The target is the TRAM domain of ribosomal protein uS12 methylthiotransferase RimO from Cutibacterium acnes.

Target sequence: EDRIGTRGRVMVEEIDEAVIGRAEHQGPEVDGCVTLVDAAAVSVGDIVDVEFVGSDGVDLVARPAN

Starting Fv, with heavy (HC) and light (LC) chains each numbered sequentially: VH: QVQLVQSGAEVKKPGASVKVSCKASGYTFLLYFMEWVRQAPRQGLEWMGEILPILGLIRLNQKFKDRVTMTRDTSTSTVYMELSSLRSEDTAVYYCARLSGHGMFDYWGQGTLVTVSS VL: DIVMTQTPLSLSVTPGQPASISCRSSQSLLDSDGYTSLYWYLHKPGQPPQLLIYEVSNRYSGVPDRFSGSGSGTDFTLKISRVEAEDVGVYYCMQNLELPVTFGGGTKVEIK

The two are predicted to dock like this:
Amino acid sequence: EDRIGTRGRVMVEEIDEAVIGRAEHQGPEVDGCVTLVDAAAVSVGDIVDVEFVGSDGVDLVARPAN
Amino acid sequence: QVQLVQSGAEVKKPGASVKVSCKASGYTFLLYFMEWVRQAPRQGLEWMGEILPILGLIRLNQKFKDRVTMTRDTSTSTVYMELSSLRSEDTAVYYCARLSGHGMFDYWGQGTLVTVSS
Amino acid sequence: DIVMTQTPLSLSVTPGQPASISCRSSQSLLDSDGYTSLYWYLHKPGQPPQLLIYEVSNRYSGVPDRFSGSGSGTDFTLKISRVEAEDVGVYYCMQNLELPVTFGGGTKVEIK
Repeated sequence: EDRIGTRGRVMVEEIDEAVIGRAEHQGPEVDGCVTLVDAAAVSVGDIVDVEFVGSDGVDLVARPAN
Repeated sequence: QVQLVQSGAEVKKPGASVKVSCKASGYTFLLYFMEWVRQAPRQGLEWMGEILPILGLIRLNQKFKDRVTMTRDTSTSTVYMELSSLRSEDTAVYYCARLSGHGMFDYWGQGTLVTVSS
Repeated sequence: DIVMTQTPLSLSVTPGQPASISCRSSQSLLDSDGYTSLYWYLHKPGQPPQLLIYEVSNRYSGVPDRFSGSGSGTDFTLKISRVEAEDVGVYYCMQNLELPVTFGGGTKVEIK
């Protein structure tokens, strides 16, 4: 929630029905992941510049900044 | 395989409302913003706003914020755009489009002609 | 709001000849992450708009290589190296750096 409207980097950890990652920068969330929306082709291990646009419970939702 | 299929053309009188649907298939509906863009006759393209289905998050062009409502139905993978207090200037083709990575609108619906006439 | 200005308003082009369309934004489209949020669309009669170029110079999948984009900052160009009959339509530049998303006024390309 505090990160909504901010930018950061997300490392892609899982690609299934959704692209799931974690914020790479200092102090990742203690619990929860980042769901990446509007994703183009990405691979596990990619670091994506993002804008955080909301939260879904404990998890954040972000979109690629590019 | 990605498809956006919009509801059919509508004719409305000034002061009425119109609700245009856009049904998505071939991709994960919840995970992409859906954009709305219109084009009036002999005019350019005009962005109206967007909705992110997973959150129900809506961002609107300030020009329309008092007259536009956007909703989604996750069970049918459908977004709706409702424009109220219609004027003749609202006669246009209304498009939905999917926002994808790199900030691009990569897939577009076929368009819905809304005609406002007395 | 970022104003997008296209020139010319229309082009009449002999088949096989080049075409060039200019787009100018009222402020830089370079974001803090180094990306430039400039896009080109073609709107053919009877069809929805279709994406040609994203982020200034990248051709979208399936777009012929006779289309190329260039520019930086506030000045951008779309070039068609050899105009074909299927290229007829109205070309729009778009910015998606800031809301509201805005389009240029369009450039109509015709075959003479």

Every structure and effect on binding here is computed rather than measured, reflecting how a structure prediction model judges the interface.

## Variant 1: HC H102N

With H102N in CDR-H3, the Fv is expected to be a weaker binder than the starting design, which remains the parent. Neither docks convincingly, so contacts cannot explain why the smaller amide does worse than histidine.

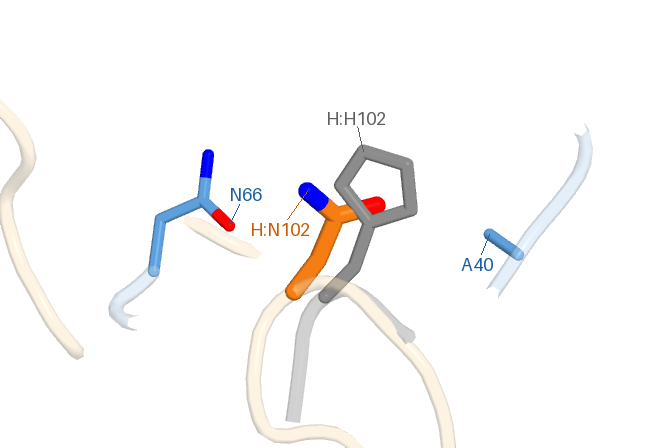
HC H102N near target Ala40 and Asn66, with the old side chain gray, the new one orange and target residues blue. Each close-up shows one of several predicted models, with close polar atoms joined by dashes; some don't hold up in repeat predictions, and the text doesn't count them.

## Variant 2: HC L52V

L52V in CDR-H2 is also expected to give a weaker binder and is dropped. Valine is shorter and beta-branched, but there is still no reliable binding mode in which to interpret that.

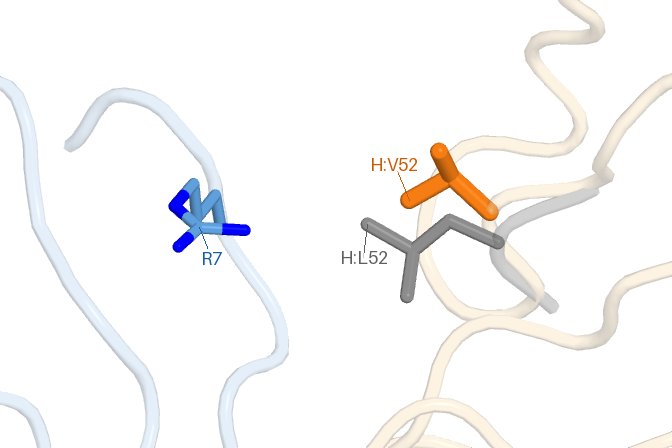
HC L52V near target Arg7, with the old binder laid onto the new pose.

## Variant 3: HC L31M/H102G, LC D33N

Combining HC L31M/H102G with LC D33N is expected to make a stronger binder, and this becomes the parent. A defined pose emerges. HC Met31 in CDR-H1 rests against target Ala18 and Thr35, while LC Asn33 in CDR-L1 hydrogen bonds to the backbone of target Asp49 and Ala65. HC Gly102 only grazes target Asp38 and Ala40. Removing its side chain may let CDR-H3 settle, though this variant cannot separate the three mutations.

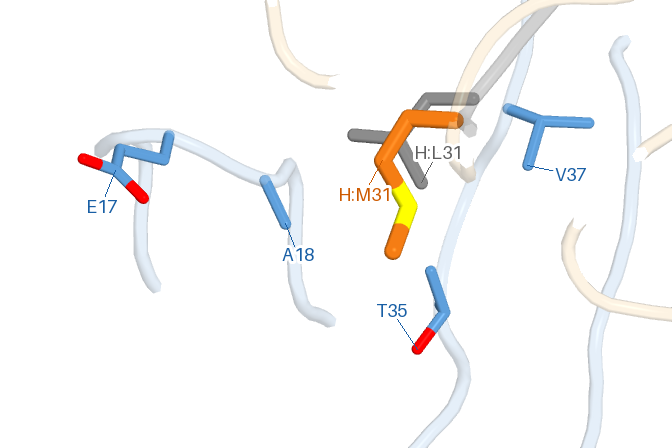
HC L31M with target Glu17, Ala18, Thr35 and Val37.

## Variant 4: HC T28Y/E50W

T28Y/E50W is expected to be a weaker binder, with some doubt, and is not kept. In CDR-H1, Tyr28 lies against target Glu17, which threonine hardly reaches. In CDR-H2, Trp50 trades glutamate's salt bridge with target Arg63 for a glancing contact, and HC Leu55 loses target Ser55. A bulky indole may fit poorly beside that arginine, but either mutation could be responsible.

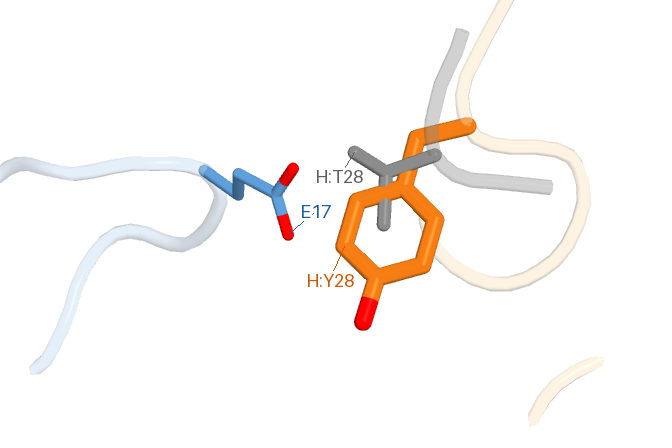
HC T28Y beside target Glu17.

## Variant 5: HC Y32R/G102Y

A weaker binder is expected from Y32R/G102Y, so the parent stands. HC Arg32 skims target Asp38, as the tyrosine does. HC Tyr102 gains packing on target Ala40 and Ala41, but other contacts with target Ala18, Ser55 and Asn66 disappear. Making room for the ring may shift the surrounding loops, although the added charge could also matter.

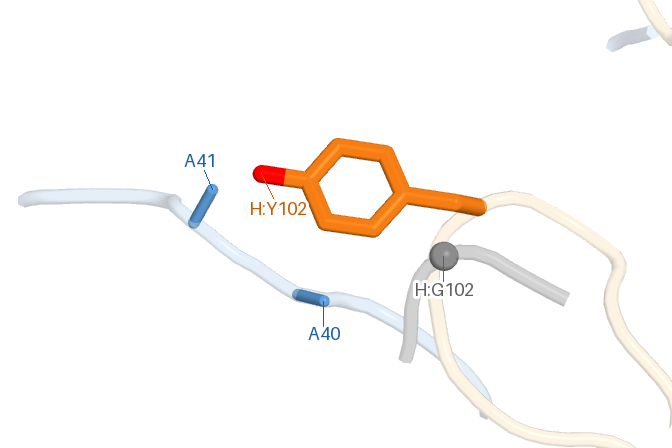
HC G102Y with target Ala40 and Ala41.

## Variant 6: HC L55V

L55V in CDR-H2 is expected to bind about as well as the parent, which keeps its leucine. Leucine covers target Val53, Gly54, Ser55 and Val61, whereas valine reaches only Gly54 and Val61. A smaller hydrophobe appears sufficient for this patch.

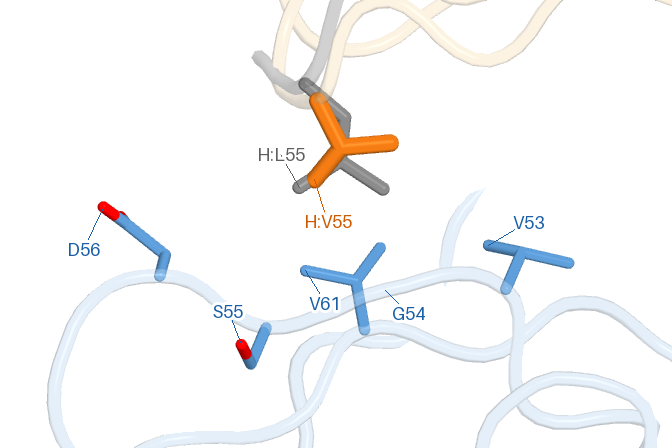
HC L55V with target Val53 through Asp56 and Val61.

## Variant 7: HC R59E, LC N33R

HC R59E with LC N33R is expected to be a much weaker binder and is discarded. In the parent, HC Arg59 forms a salt bridge with target Glu51, and LC Asn33 bonds to the target backbone. The variant no longer has a dependable pose. Plausibly HC Glu59 repels target Glu51, or the long cation suits CDR-L1 poorly, or both.

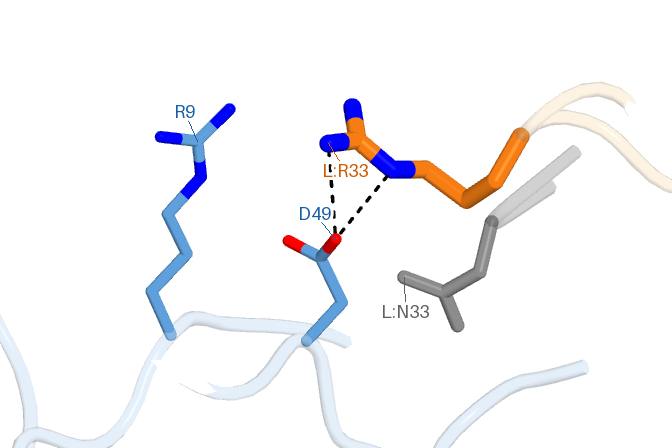
LC N33R near target Arg9 and Asp49, with the old binder laid onto the new pose.

## Variant 8: LC N33D

N33D restores the starting residue and is expected to give a much stronger binder, the new parent. Asparagine's backbone hydrogen bonds give way to a salt bridge with target Arg7, which LC Asp31 now pairs with too. Across the interface, HC Thr28 and Tyr32 gain hydrogen bonds to the backbone of target Glu17 and Ala39, respectively.

The two side chains are nearly the same shape, so charge is the likely cause: attraction to Arg7 seems to outweigh sitting close to target Asp49. Variant 3 probably advances despite D33N, which shows how a favorable combination can hide a costly mutation.

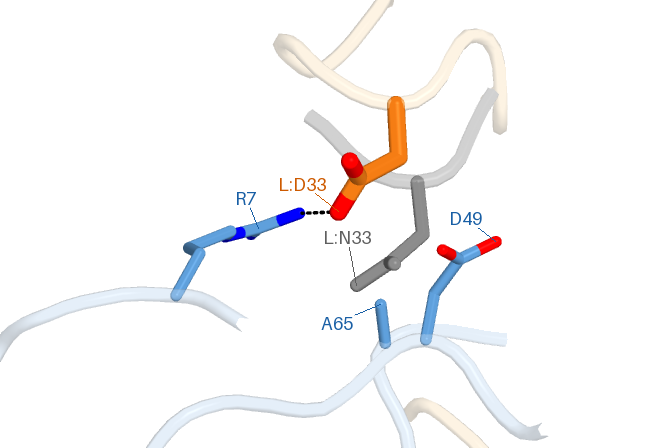
LC N33D with target Arg7, Asp49 and Ala65, with the old binder laid onto the new pose.

## Variant 9: HC I54L/L99I

I54L/L99I is expected to be a stronger binder and is carried forward. In CDR-H2, Ile54 only brushes target Thr35 and Val37, while Leu54 packs against Val61. In CDR-H3, Ile99 has less contact with target Asp38 than leucine does. Nearby, HC Phe33 gains target Val37 and Arg63, and HC Glu35 forms a salt bridge with Arg63, though some contacts elsewhere are lost.

Both mutations simply move a branch point, so improved shape fit is a reasonable inference. Neither can be credited alone.

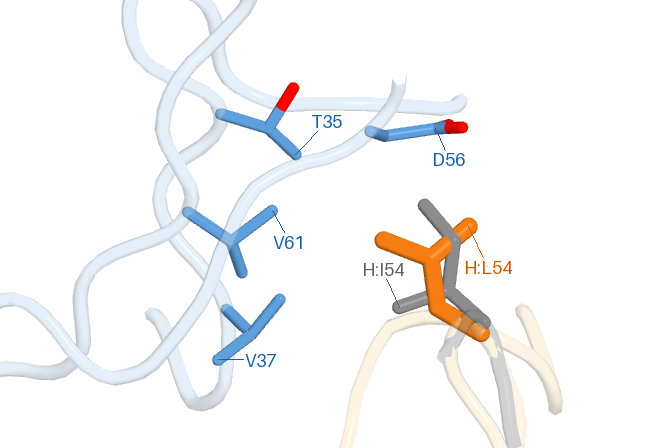
HC I54L with target Thr35, Val37, Asp56 and Val61.

## Variant 10: HC G102P, LC Y35H

Essentially unchanged binding is expected from HC G102P with LC Y35H, and neither is adopted. Proline sits against target Pro64, Ala65 and Asn66, which glycine scarcely touches, and LC His35 preserves tyrosine's contact with Asn66. However, HC Tyr32 loses its hydrogen bond to target Ala39. Gains and losses may cancel, and the compact proline seems tolerated.

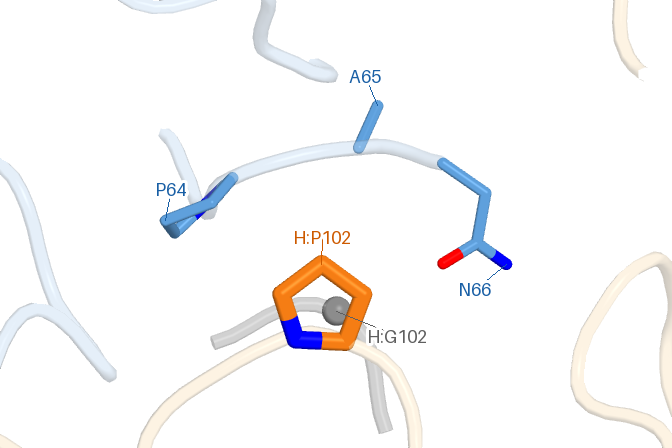
HC G102P with target Pro64, Ala65 and Asn66.

## Variant 11: HC M31L/F33H

The CDR-H1 pair M31L/F33H is expected to make a weaker binder and is set aside. HC Leu31 reproduces methionine's contacts, which points to position 33. There, histidine adds hydrogen bonds to target Asp38 and Arg63 but gives up phenylalanine's packing on Val37 and Val53. The HC Glu35 salt bridge also goes. The new polar bonds apparently do not repay uncovering the two valines.

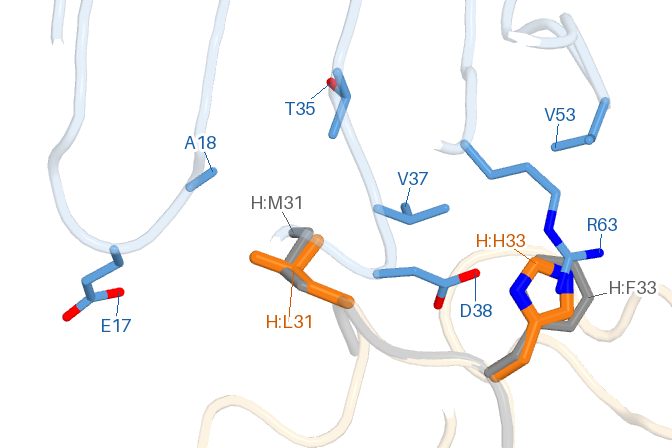
HC M31L/F33H with target residues including Ala18, Val37, Asp38, Val53 and Arg63.

## Variant 12: HC M31I, LC D33M/Y35Q

HC M31I plus LC D33M/Y35Q is expected to be a weaker binder, leaving the parent in place. HC Ile31 keeps methionine's contacts and adds target Val37. LC Met33 still touches target Asp49 but cannot form a salt bridge with Arg7, and LC Asp31 loses its bridge as well. LC Gln35 fails to hold tyrosine's contact with target Asn66. The damage most likely lies in CDR-L1, consistent with variant 8.

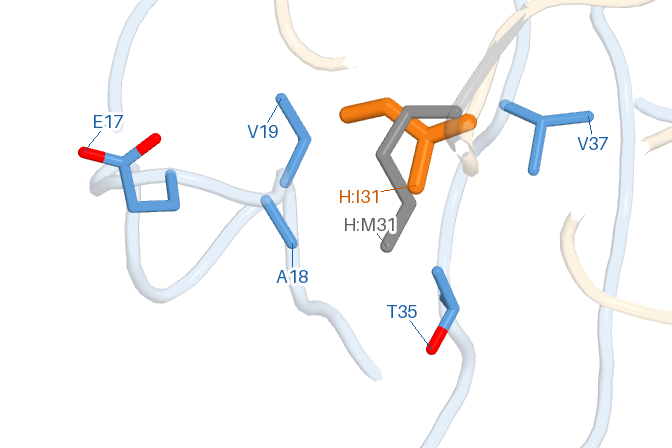
HC M31I with target Glu17, Ala18, Val19, Thr35 and Val37.

## Variant 13: HC E50D

E50D is expected to be a comparable binder and is not retained. Aspartate, one methylene shorter, makes no stable target contact, and the salt bridges to target Arg63 from both HC Glu50 and Glu35 vanish. HC Gly101 gains a backbone hydrogen bond to Arg63, which may compensate. Alternatively, those bridges may contribute little once the cost of shedding water is paid.

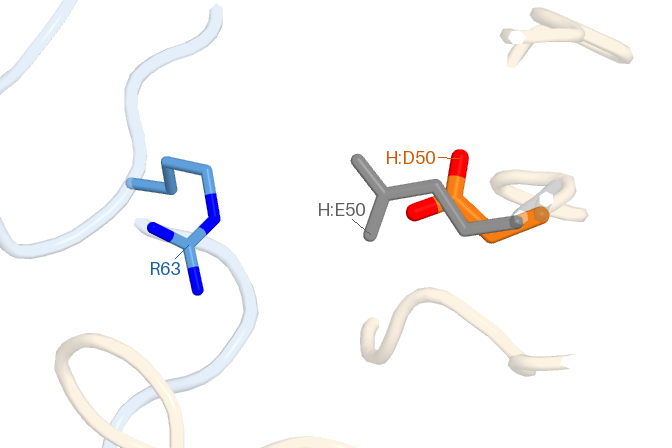
HC E50D beside target Arg63.

## Variant 14: HC T28W

With T28W, expected binding stays about level, so threonine remains. The indole spreads over target Ile15, Glu17 and Ala18, replacing a hydrogen bond to the Glu17 backbone in what looks like an even trade. This tolerance of a large aromatic makes E50W the likelier problem in variant 4, although the parent differs.

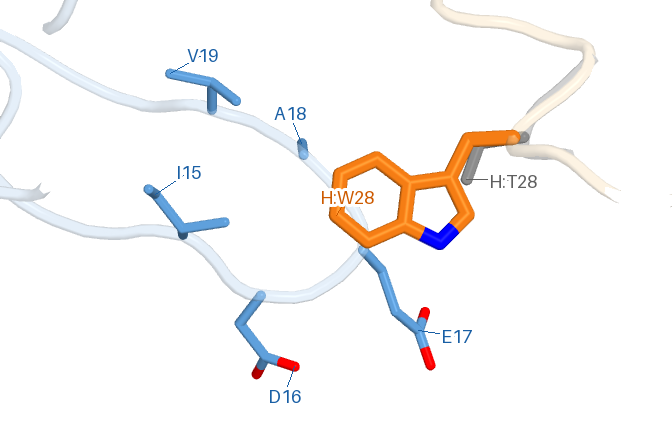
HC T28W with target Ile15 through Val19.

## Variant 15: HC M31L

On its own, M31L is expected to be neither a stronger nor a weaker binder, and Met31 stays. Both residues touch target Ala18 and make a main-chain hydrogen bond with Asp38, which needs no particular side chain. This singles out F33H as the liability in variant 11. It also hints that H102G matters more than L31M in variant 3.

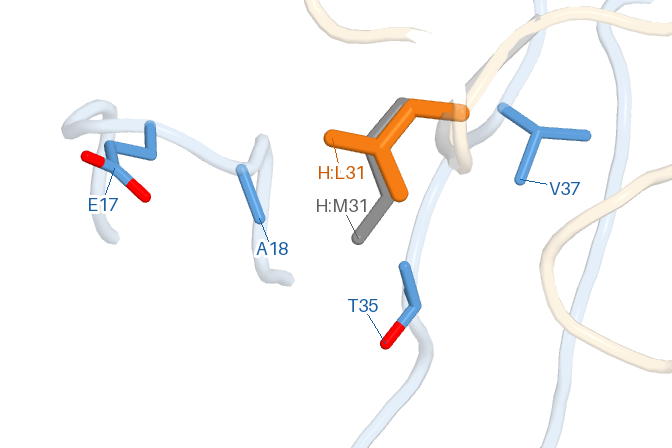
HC M31L with target Glu17, Ala18, Thr35 and Val37.

## Variant 16: HC L55R/S100Y

L55R/S100Y is expected to yield a much weaker binder and is rejected. HC Arg55 gains a salt bridge with target Asp56 but abandons leucine's packing on Gly54 and Val61, and HC Leu54 loses Val61 too. In CDR-H3, where serine makes only light contact, Tyr100 meets target Ala40 and bonds to the Ala41 backbone. Uncovering Val61 may cost more than these additions return, since the tolerated L55V keeps that contact. A penalty from the bulky tyrosine remains possible.

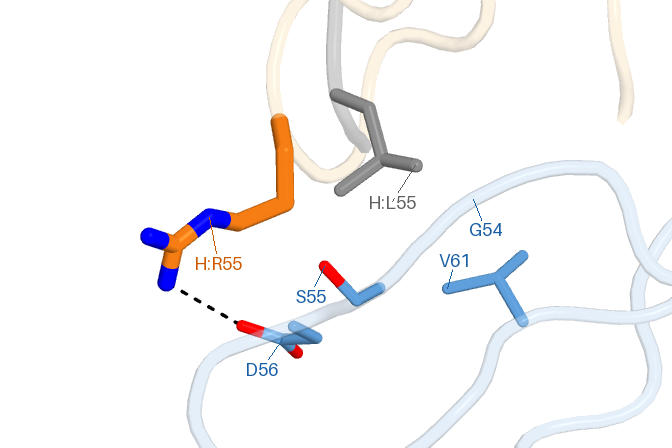
HC L55R with target Gly54, Ser55, Asp56 and Val61.

## Variant 17: HC R59K, LC E55Q

HC R59K with LC E55Q is expected to bind much like the parent and does not replace it. HC Lys59 loses arginine's salt bridge with target Glu51 while remaining near the like-charged Arg63. In CDR-L2, Gln55 hydrogen bonds to the backbone of target Asn66, where glutamate only packs, and LC Ser32 gains a bond to target Arg7. Either these offset the loss or the Glu51 bridge is dispensable.

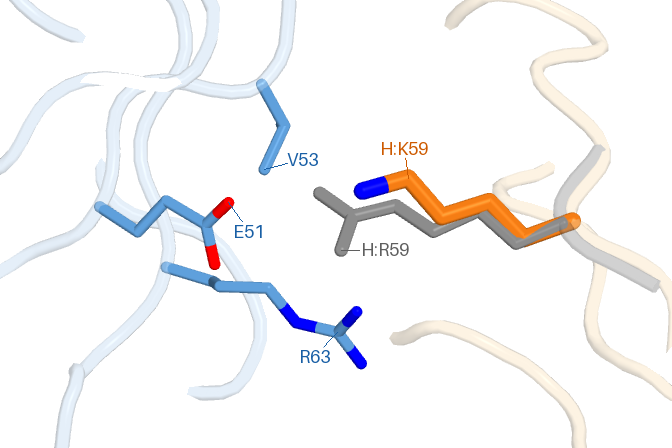
HC R59K with target Glu51, Val53 and Arg63.

## The resulting design

The best design is variant 9, expected to be a much stronger binder than the start, with a confidently predicted interface. It carries HC L31M/I54L/L99I/H102G and the original LC.

Final sequence: VH: QVQLVQSGAEVKKPGASVKVSCKASGYTFLMYFMEWVRQAPRQGLEWMGEILPLLGLIRLNQKFKDRVTMTRDTSTSTVYMELSSLRSEDTAVYYCARISGGGMFDYWGQGTLVTVSS VL: DIVMTQTPLSLSVTPGQPASISCRSSQSLLDSDGYTSLYWYLHKPGQPPQLLIYEVSNRYSGVPDRFSGSGSGTDFTLKISRVEAEDVGVYYCMQNLELPVTFGGGTKVEIK

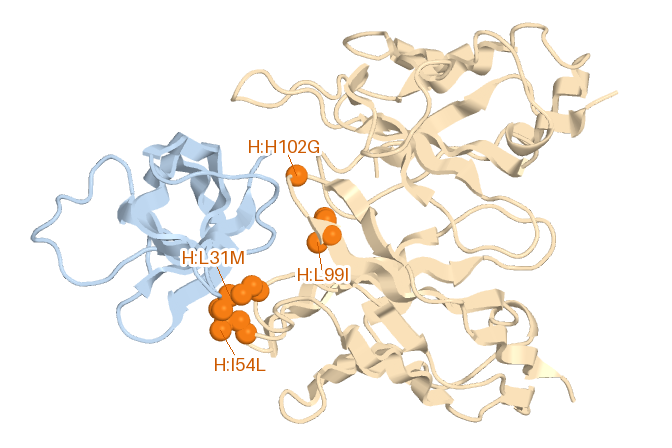
The final complex, with the target pale blue, the binder pale orange and side chains that differ from the start as orange spheres.

## What this target wants

The predictions most clearly favor an acidic CDR-L1 facing target Arg7, with LC Asp33 supported by Asp31. They also favor a hydrophobic aromatic, HC Phe33, over target Val37 and Val53, and aliphatic CDR-H2 residues (Leu52, Leu54, Leu55 and Leu57) across those valines and Val61. Backbone hydrogen bonds from HC Met31, Phe33 and Gly101 hold target Asp38, and HC 102 appears best kept compact, as glycine or proline.

There is latitude at HC 28 and 31, and for conservative changes at HC 50, 55 and 59. The predictions argue against neutralizing LC Asp33 or putting histidine at HC 33. Less certainly, because the mutations come in combinations, they disfavor arginine at HC 55 or LC 33, an acid at HC 59, and large aromatics at HC 50, 100 or 102. In these models, extra polar contacts do not appear to make up for lost cover on the target's valines.